Interviewer: What is the target, and where does the binder sit?

Designer: It is mitochondrial ribosomal protein S6 from Polytomella. The site combines a helical stretch, Lys15 to Leu30, with strand residues Phe35 to Ser41 and Met66. Every structure and outcome here is computed, with nothing measured.

Interviewer: The target sequence is MPLYELLCLVKPLAKPEVATLMKGVGQRVLSKGGFITEVQSYGEQQLAYDIRRPFERYPSAHIFKMEFAAPTDSVAPLINDFKINEKFLRWVILKRPTYKRTIEELMEEVKAQENEEAKATQSA

The starting minibinder is NMFEGLSEEEAKRKARRIARKFISLIRKAPPEKRQEYARMFKEVIRGAYSRPPLNELASELLLDVTAAAIQ

The predicted pose of the binder on its target:
């Protein structure tokens, strides 16, 4: 069963709401027959670039990391959950290699995914 | 391994008891210590991950403990 690293950036909501969102993500992993080896909150963090929405800018986000094992076919449904829930601002899921990534490396992956999605949309 | 030699039900009861103790500690702790207690809990229950289905329970408990550390 493959190992994954997940980084989530959520709206800077009240702490109980953030905890509920994090548990919801974890429960989805468990519901797919996975298990969770690490959960870490980094609290509310100022972002190098504001995250933009049509009527809102987010200069900060609550950030949490989750490391988990799950079947490969469980990843797409999890990404869809993030897409449909407006409280999730950004996310990245990576297959974990033999080394752990730092929070800084994961944030670079978030930026890289945003750039690739922007390019794909322009090319489509 | 603190779960070695225990039946499945004994191991689950032990894991839940430990999680309750950590959640209690976290709720009483100053904010700057809460994440440290959550990290300690992860280390304490590490042995559960070699024993399905105890690994699934450990995952649930890790979520609960970390959620308490956020709040």
């Amino acid at each position: 069963m493959p190992l994954y690293e997940l980084l989530c950036l959520v709206k800077p909501l009240a702490k109980p709401e953030v905890a509920t969102l994090m548990k919801g993500v974890g429960q989805r992993v468990l519901s797919k027959g996975g298990f969770i080896t690490e959960v870490q909150s980094y609290g509310e963090q100022q972002l190098a670039y504001d995250i933009r929405r049509p009527f809102e800018r987010y200069p900060s986000a609550h950030i949490f990391k989750m490391e988990f094992a799950a079947p490969t076919d469980s990843v797409a449904p999890l990404i869809n959950d993030f897409k449909i829930n407006e409280k999730f601002l950004r996310w990245v899921i990576l297959k974990r290699p033999t080394y752990k990534r730092t929070i800084e490396e994961l944030m670079e992956e978030v930026k890289a995914q945003e750039n690739e999605e922007a390019k794909a949309t322009q090319s489509a | 391994n603190m779960f070695e030699g225990l039946s499945e039900e004994e191991a689950k009861r032990k894991a839940r008891r430990i999680a309750r103790k950590f959640i209690s500690l976290i709720r009483k702790a100053p904010p700057e210590k809460r994440q440290e207690y959550a990290r300690m809990f992860k280390e304490v229950i590490r042995g559960a991950y070699s024993r399905p289905p105890l690994n699934e329970l450990a995952s649930e408990l890790l979520l609960d403990v970390t959620a308490a550390a956020i709040q």

Each change I name is in the binder, and the residues it touches are the target's. Asp64 forms a salt bridge with Lys23, and Ile70 packs against Lys15, Ala19, Met22 and Ser41. Suppose we introduce Asp64→Trp and Ile70→Asn. What happens?

Designer: Predicted binding weakens greatly, and no reliable pose emerges. Losing a charge pair and a hydrophobic anchor could both matter. The start remains the working design.

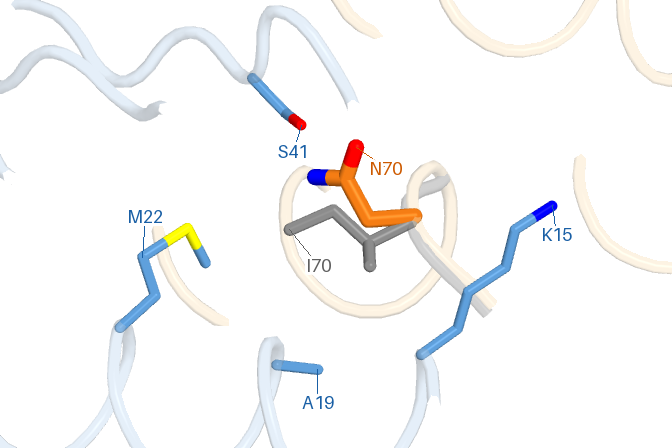
Ile70→Asn overlaid on the starting pose near Lys15, Ala19, Met22 and Ser41, with the old side chain gray, the new orange and target residues blue. These views use one predicted model apiece and draw its polar contacts as dashes; the text counts only contacts that most of the models share.

Interviewer: Gln35 grazes Ser41, while Lys42 pairs with Glu38 but lies near Lys100. Assume Gln35→Met and Lys42→Thr. Is binding predicted to drop?

Designer: No, it's predicted to rise, and this becomes the working design. Met35 packs against Gln40 and Ser41, and Thr42 skims Thr37. The binder's Arg39 gains a hydrogen bond to Gln40, and its Leu62 reaches Ile36. Added packing and relief of like-charge repulsion may outweigh the lost salt bridge.

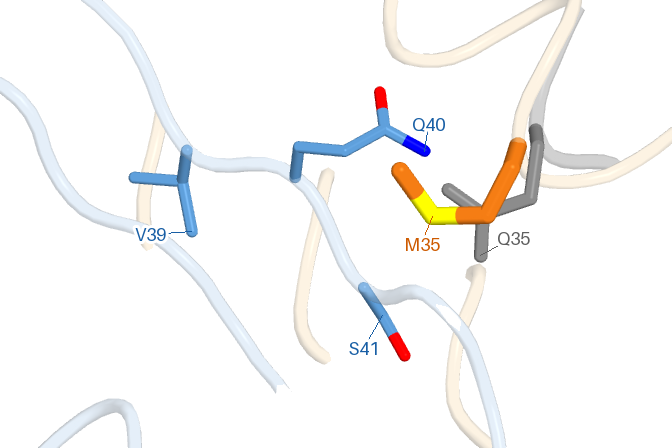
Gln35→Met beside the target's Val39, Gln40 and Ser41.

Interviewer: Ser59 touches Leu30 and Ile36 and hydrogen-bonds to Ile36's backbone. Evaluate Ser59→Tyr with Met35→Ile, which alters the residue on Gln40 and Ser41.

Designer: Predicted affinity falls sharply, without a dependable pose. Tyrosine may be too big for serine's place, though branched isoleucine could also fit poorly.

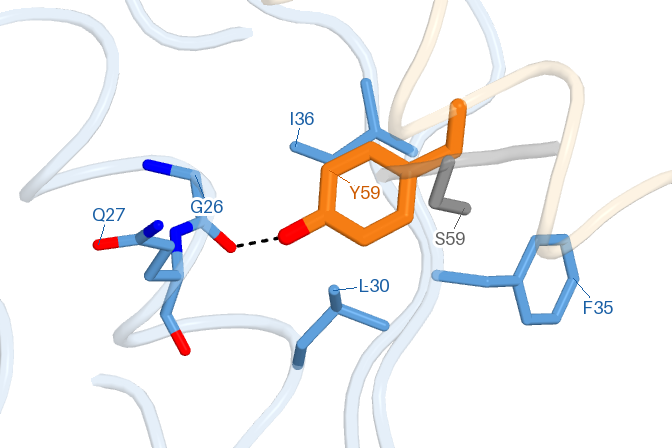
Ser59→Tyr with the target's Leu30, Phe35 and Ile36.

Interviewer: Glu60 brushes Leu30, and Ala67 rests on Lys23. Which way does affinity move with Glu60→Ala and Ala67→Leu?

Designer: Far downward, in the prediction. Ala60 still brushes Leu30, and Leu67 touches Ala19 and Lys23. But the binder's Asp64 loses its salt bridge, Ser59 leaves Leu30 and Leu63 leaves Ile36. Leucine's bulk may push the helix away.

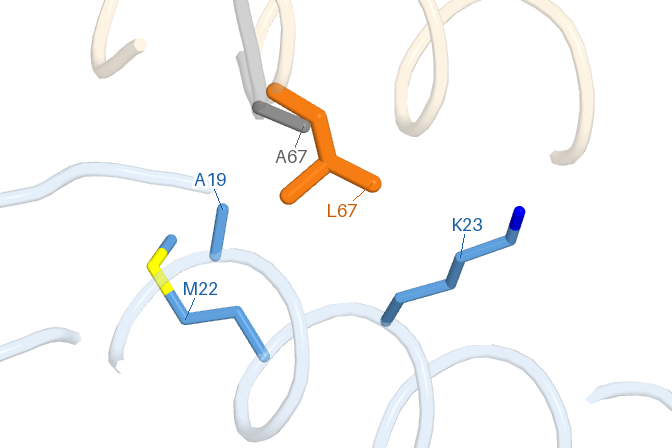
Ala67→Leu near the target's Ala19, Met22 and Lys23.

Interviewer: Thr66 lies against Met22 and Val39, and Ile70 now touches Val18 as well. Is the Thr66→Tyr, Ile70→Thr variant predicted to bind better?

Designer: No, predicted much worse. Tyr66 hydrogen-bonds to Val39's backbone but leaves Met22, and Thr70 keeps only Val18 and Ala19. The binder also loses contacts with Gln40 and Pro16. Uncovering hydrophobic Met22 probably costs more than the new bond returns.

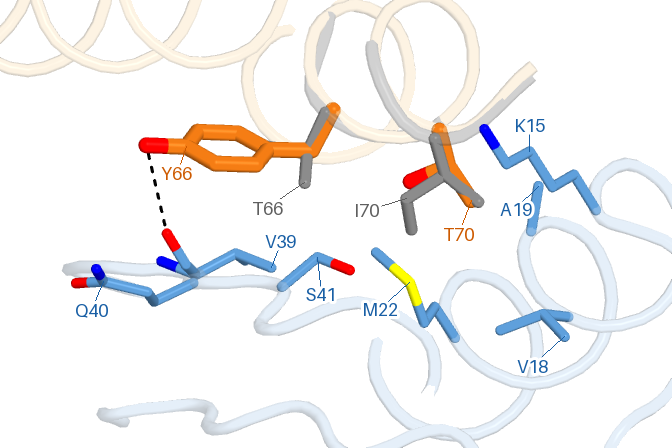
Ile70→Thr and Thr66→Tyr among the target's Val18, Ala19, Met22 and Val39.

Interviewer: Suppose we make Met35→Asp, beside Gln40 and Ser41, and Ser59→Leu, at the Ile36 backbone bond. What follows?

Designer: Binding would probably weaken greatly, and the pose is uncertain. Leucine has no hydroxyl to offer, and aspartate is unlikely to match methionine's packing.

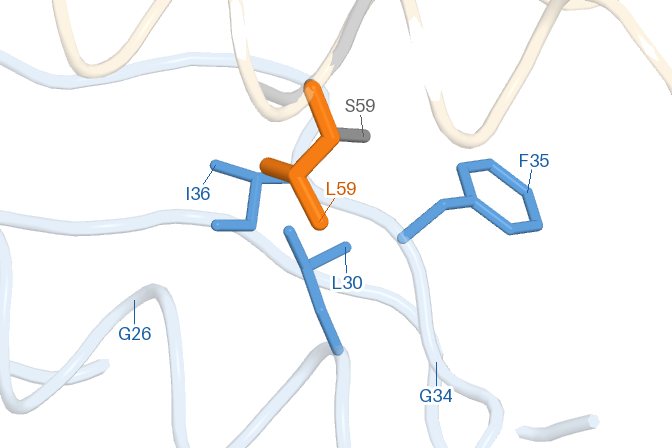
Ser59→Leu overlaid on the working design's pose near the target's Leu30, Phe35 and Ile36.

Interviewer: Assume Met35→Phe and Ile70→His, replacing residues that both touch Ser41. Is binding predicted to drop?

Designer: Yes, steeply, with no trustworthy pose. Rigid rings may not fit where aliphatic chains do, though I can't separate their effects.

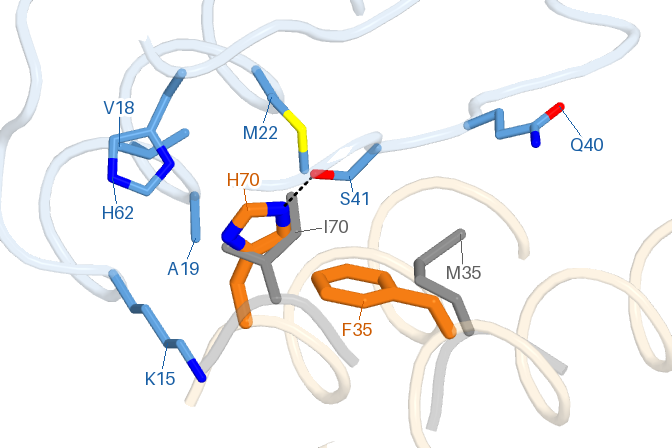
Ile70→His and Met35→Phe around the target's Ala19, Met22, Gln40 and Ser41.

Interviewer: Tyr49 covers Phe35, Ile36 and Thr37 and bonds to Ile36's backbone, while Glu60 skims Leu30. Evaluate Tyr49→Gln with Glu60→Ser.

Designer: There is no discernible effect on predicted affinity, so the working design stands. Gln49 packs against Thr37 and bonds to its backbone, Ser60 stays marginal, and the binder's Asn55 settles against Phe35. These contacts may compensate for the ring.

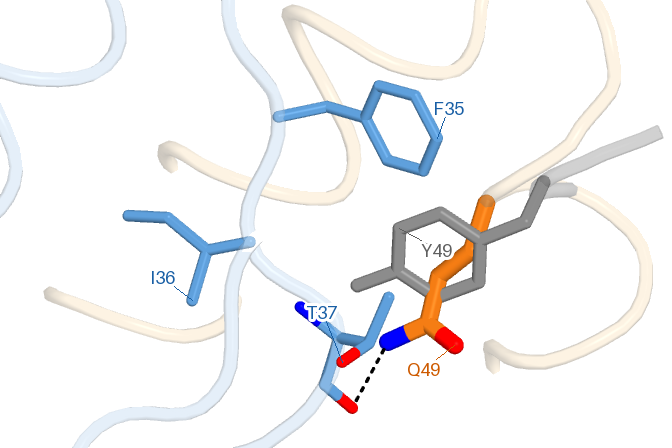
Tyr49→Gln alongside the target's Phe35, Ile36 and Thr37.

Interviewer: Which way does affinity go with Ala67→Arg, facing Lys23, and Ile70→His, in the patch around Met22?

Designer: Steeply downward in the model, which finds no convincing pose. Arginine could crowd and repel Lys23, but the other variant with His70 does just as badly without it.

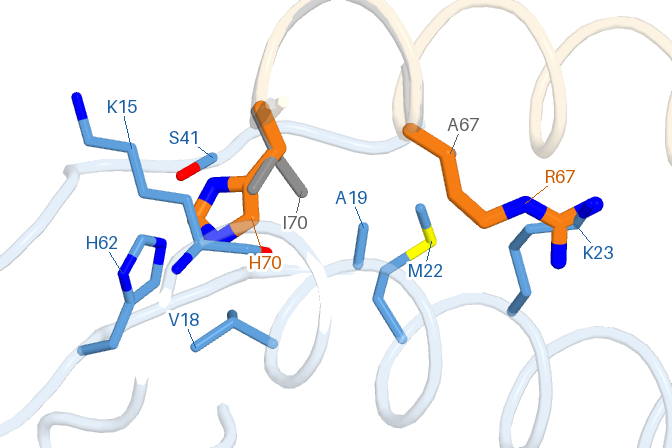
Ile70→His and Ala67→Arg overlaid on the working design's pose near the target's Ala19, Met22 and Lys23.

Interviewer: Thr66 touches Met22 and Val39, and Gln71 touches Pro16 and Ala19. Is the Thr66→Trp, Gln71→Trp variant predicted to bind better?

Designer: No, predicted comparable, so neither change is kept. Trp66 bonds to Val39's backbone and spreads over Val39, Gln40 and Ser41, while Trp71 retains only Pro16. The binder's Asn55 gains Phe35, but its Met35 and Arg39 lose Gln40. It looks like an even trade, and shows that position 66 can accommodate bulk.

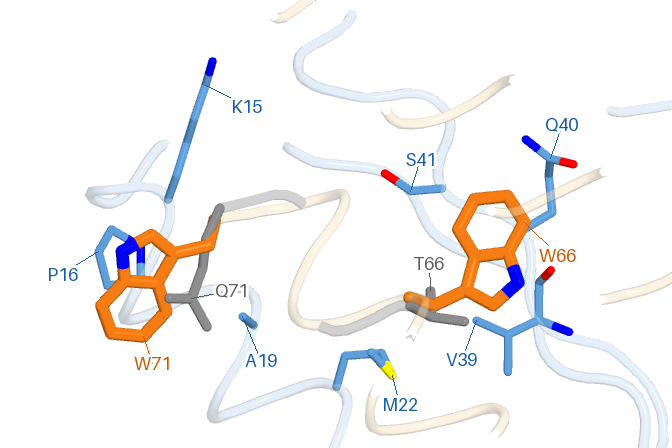
Thr66→Trp and Gln71→Trp with the target's Pro16, Val39, Gln40 and Ser41.

Interviewer: Ser59 sits on Leu30 and Ile36, and Leu63 on Lys23, Gly26 and Ile36. Suppose we introduce Ser59→Thr and Leu63→Ile. What happens?

Designer: Binding would probably weaken a great deal. Thr59 keeps serine's contacts, including the backbone bond, but Ile63 loses Ile36. The binder's Tyr49 shifts its bond to Thr37, Ala67 leaves Lys23 and Gln71 leaves Pro16. Despite new contacts with Phe35 and Leu30, branching close to the backbone may unseat the helix.

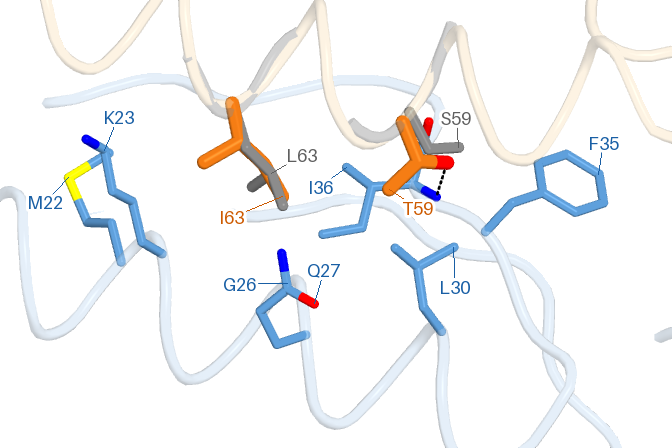
Leu63→Ile and Ser59→Thr facing the target's Lys23, Gly26, Leu30 and Ile36.

Interviewer: Arg39 hydrogen-bonds to Gln40, and Asp64 pairs with Lys23. Assume Arg39→Met and Asp64→Lys. Is binding predicted to drop?

Designer: Yes, heavily, and no pose is credible. Methionine can't replace that hydrogen bond, and Lys64 would turn attraction into repulsion, which I suspect matters more.

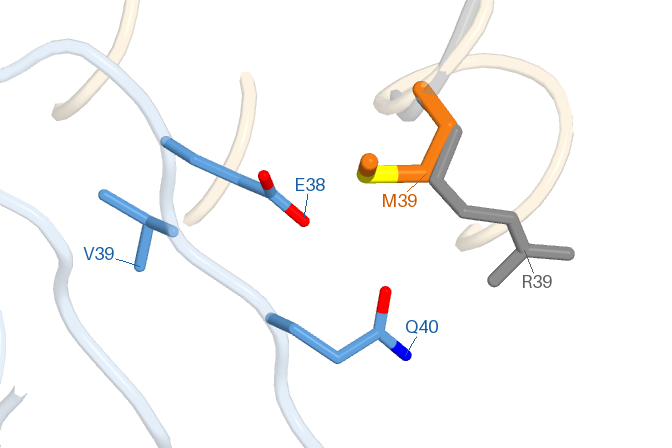
Arg39→Met overlaid on the working design's pose near the target's Glu38, Val39 and Gln40.

Interviewer: Asn55 grazes Phe35, and Leu62 packs against Ile36, Glu38 and Val39. Evaluate Asn55→Tyr with Leu62→Arg.

Designer: Predicted affinity decreases. Tyr55 packs against Phe35, but Arg62 exchanges leucine's contacts for packing and a backbone bond at Thr37. The binder's Arg39 also loses its Gln40 bond. Giving up hydrophobic cover on the strand is a plausible cause.

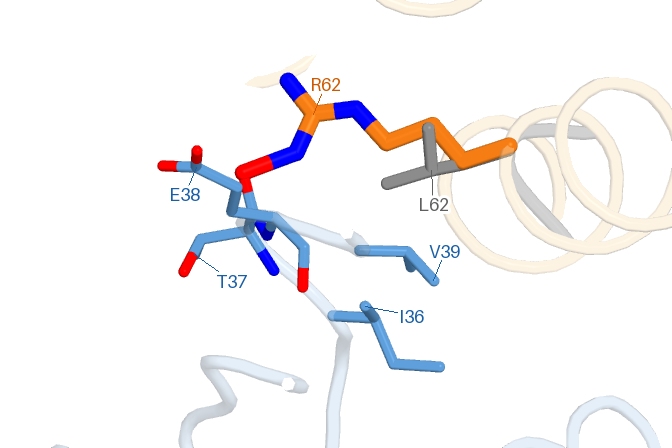
Leu62→Arg along the target's strand from Ile36 to Val39.

Interviewer: Ser59 bonds to Ile36, and Gln71 rests on Pro16 and Ala19. Where does affinity go with Ser59→Tyr and Gln71→Thr?

Designer: Far downward, by prediction. Tyr59 touches Leu30 and Phe35 but loses the backbone bond, and Thr71 only skims Lys15, Pro16 and Ala19. The binder's Tyr49 stops packing against Phe35 and Ile36, and its Leu62 leaves Glu38. The added ring seems to displace its neighbours.

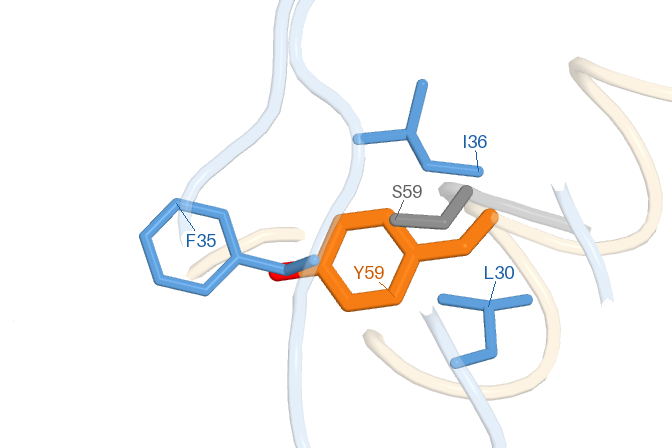
Ser59→Tyr beside the target's Leu30, Phe35 and Ile36.

Interviewer: Arg39 bonds to Gln40, and Ala67 touches Lys23. Is the Arg39→Lys, Ala67→Ser variant predicted to bind better?

Designer: No, predicted about equal, and the working design stays. Lys39 merely brushes Gln40, suggesting that bond is dispensable. Ser67 still touches Lys23, probably fitting because it is nearly as small as alanine.

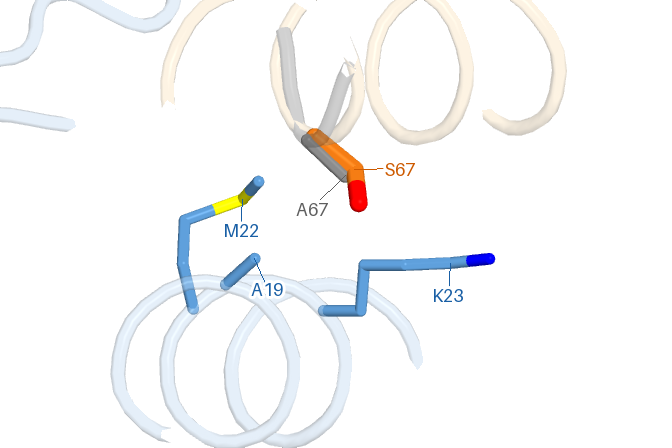
Ala67→Ser near the target's Ala19, Met22 and Lys23.

Interviewer: Suppose we make Ser59→Asp, at Leu30 and Ile36, and Ile70→Leu, at the Met22 patch. What happens?

Designer: Predicted binding weakens greatly, and the pose is unresolved. Aspartate puts charge by hydrophobic residues and normally can't donate a hydrogen bond. Leucine's different shape might also matter.

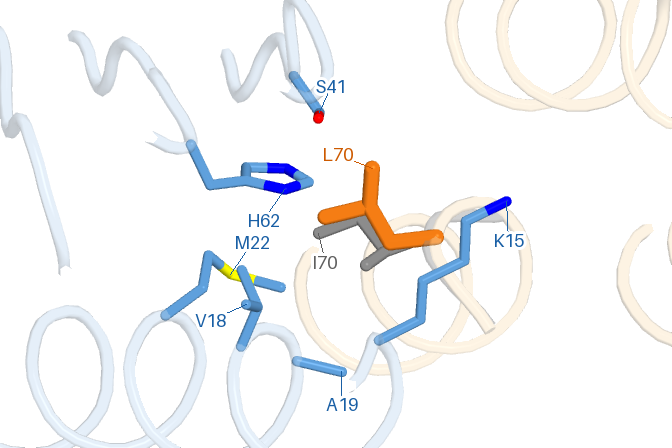
Ile70→Leu overlaid on the working design's pose near the target's Val18, Ala19 and Met22.

Interviewer: Assume Arg39→Asn, at the Gln40 bond, and Asn55→Arg, at the light contact with Phe35. Is binding predicted to drop?

Designer: No, it's predicted to rise, and both changes enter the working design. Asn39 keeps the Gln40 bond and Arg55 packs against Phe35, though the binder's Ile70 loses Lys15. Arginine's long chain suits an aromatic face, and a shorter residue at 39 may bond with less loss of freedom. Either could contribute.

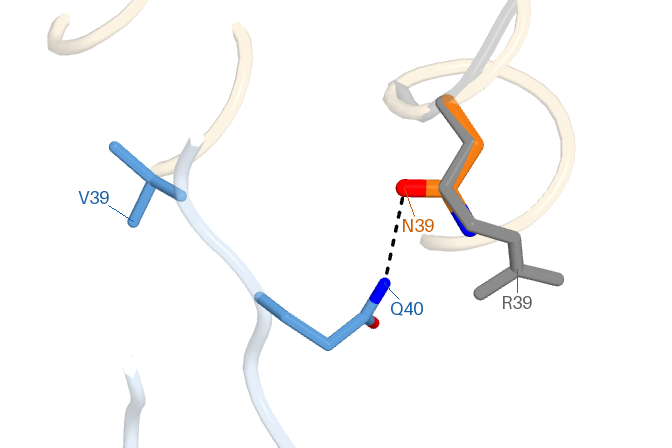
Arg39→Asn beside the target's Val39 and Gln40.

Interviewer: Asn1 has no lasting target contact, and Thr42 skims Thr37 and Glu38. Evaluate Asn1→Ser with Thr42→Leu.

Designer: Predicted affinity is essentially unchanged, so neither is kept. Ser1 makes no steady contact either, and Leu42 packs against Glu38. The binder's Glu60 gains Leu30, but its Leu62 loses Ile36 and Thr37, perhaps cancelling the gains.

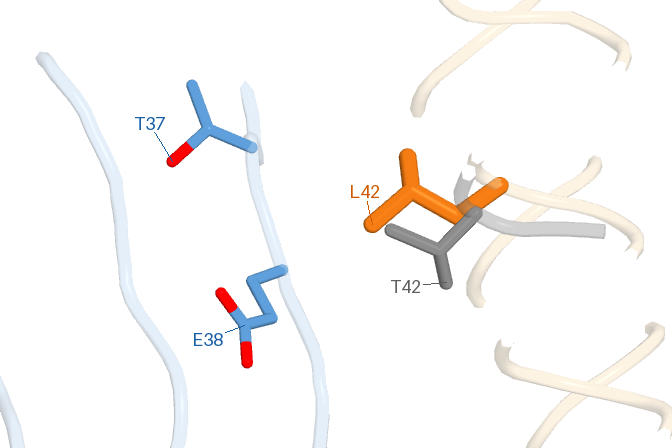
Thr42→Leu next to the target's Thr37 and Glu38.

Interviewer: Which design comes out best overall?

Designer: The one carrying Gln35→Met, Lys42→Thr, Arg39→Asn and Asn55→Arg. It is predicted to bind better than the start, with a confidently modelled interface. Its sequence is NMFEGLSEEEAKRKARRIARKFISLIRKAPPEKRMEYANMFTEVIRGAYSRPPLRELASELLLDVTAAAIQ

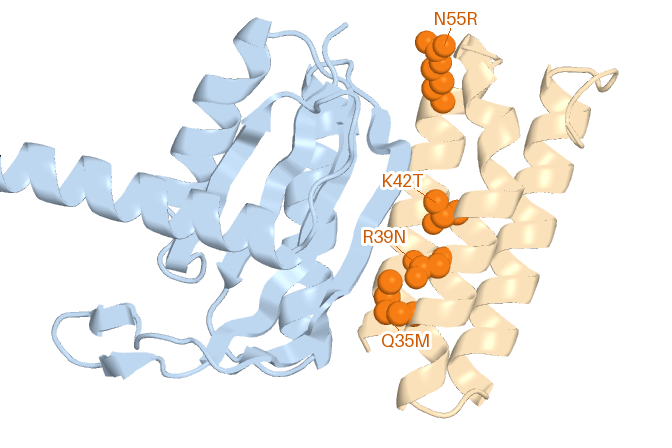
The final complex, with the target pale blue, the binder pale orange and side chains that differ from the start as orange spheres.

Interviewer: What does this target want from a binder?

Designer: The predictions favor a close-fitting third helix, though paired changes leave individual credit uncertain. That means a small Ser59 bonding to the target's Ile36 backbone, hydrophobic Leu62 and Leu63 against the strand and helix, acidic Asp64 opposite Lys23, alanine or serine at 67, and Ile70 on Val18, Ala19 and Met22.

Around that core, they favor flexible Met35 and polar Asn39 by the target's Gln40, uncharged residue 42, and Arg55 on its Phe35. Binder position 49 accepts tyrosine or glutamine, each bonding to the strand's backbone, and positions 60, 66 and 71 show some latitude. The predictions argue against enlarging 59 or 67, replacing Ile70, branching at 63, charging 62, or placing positive charge opposite the target's Lys23.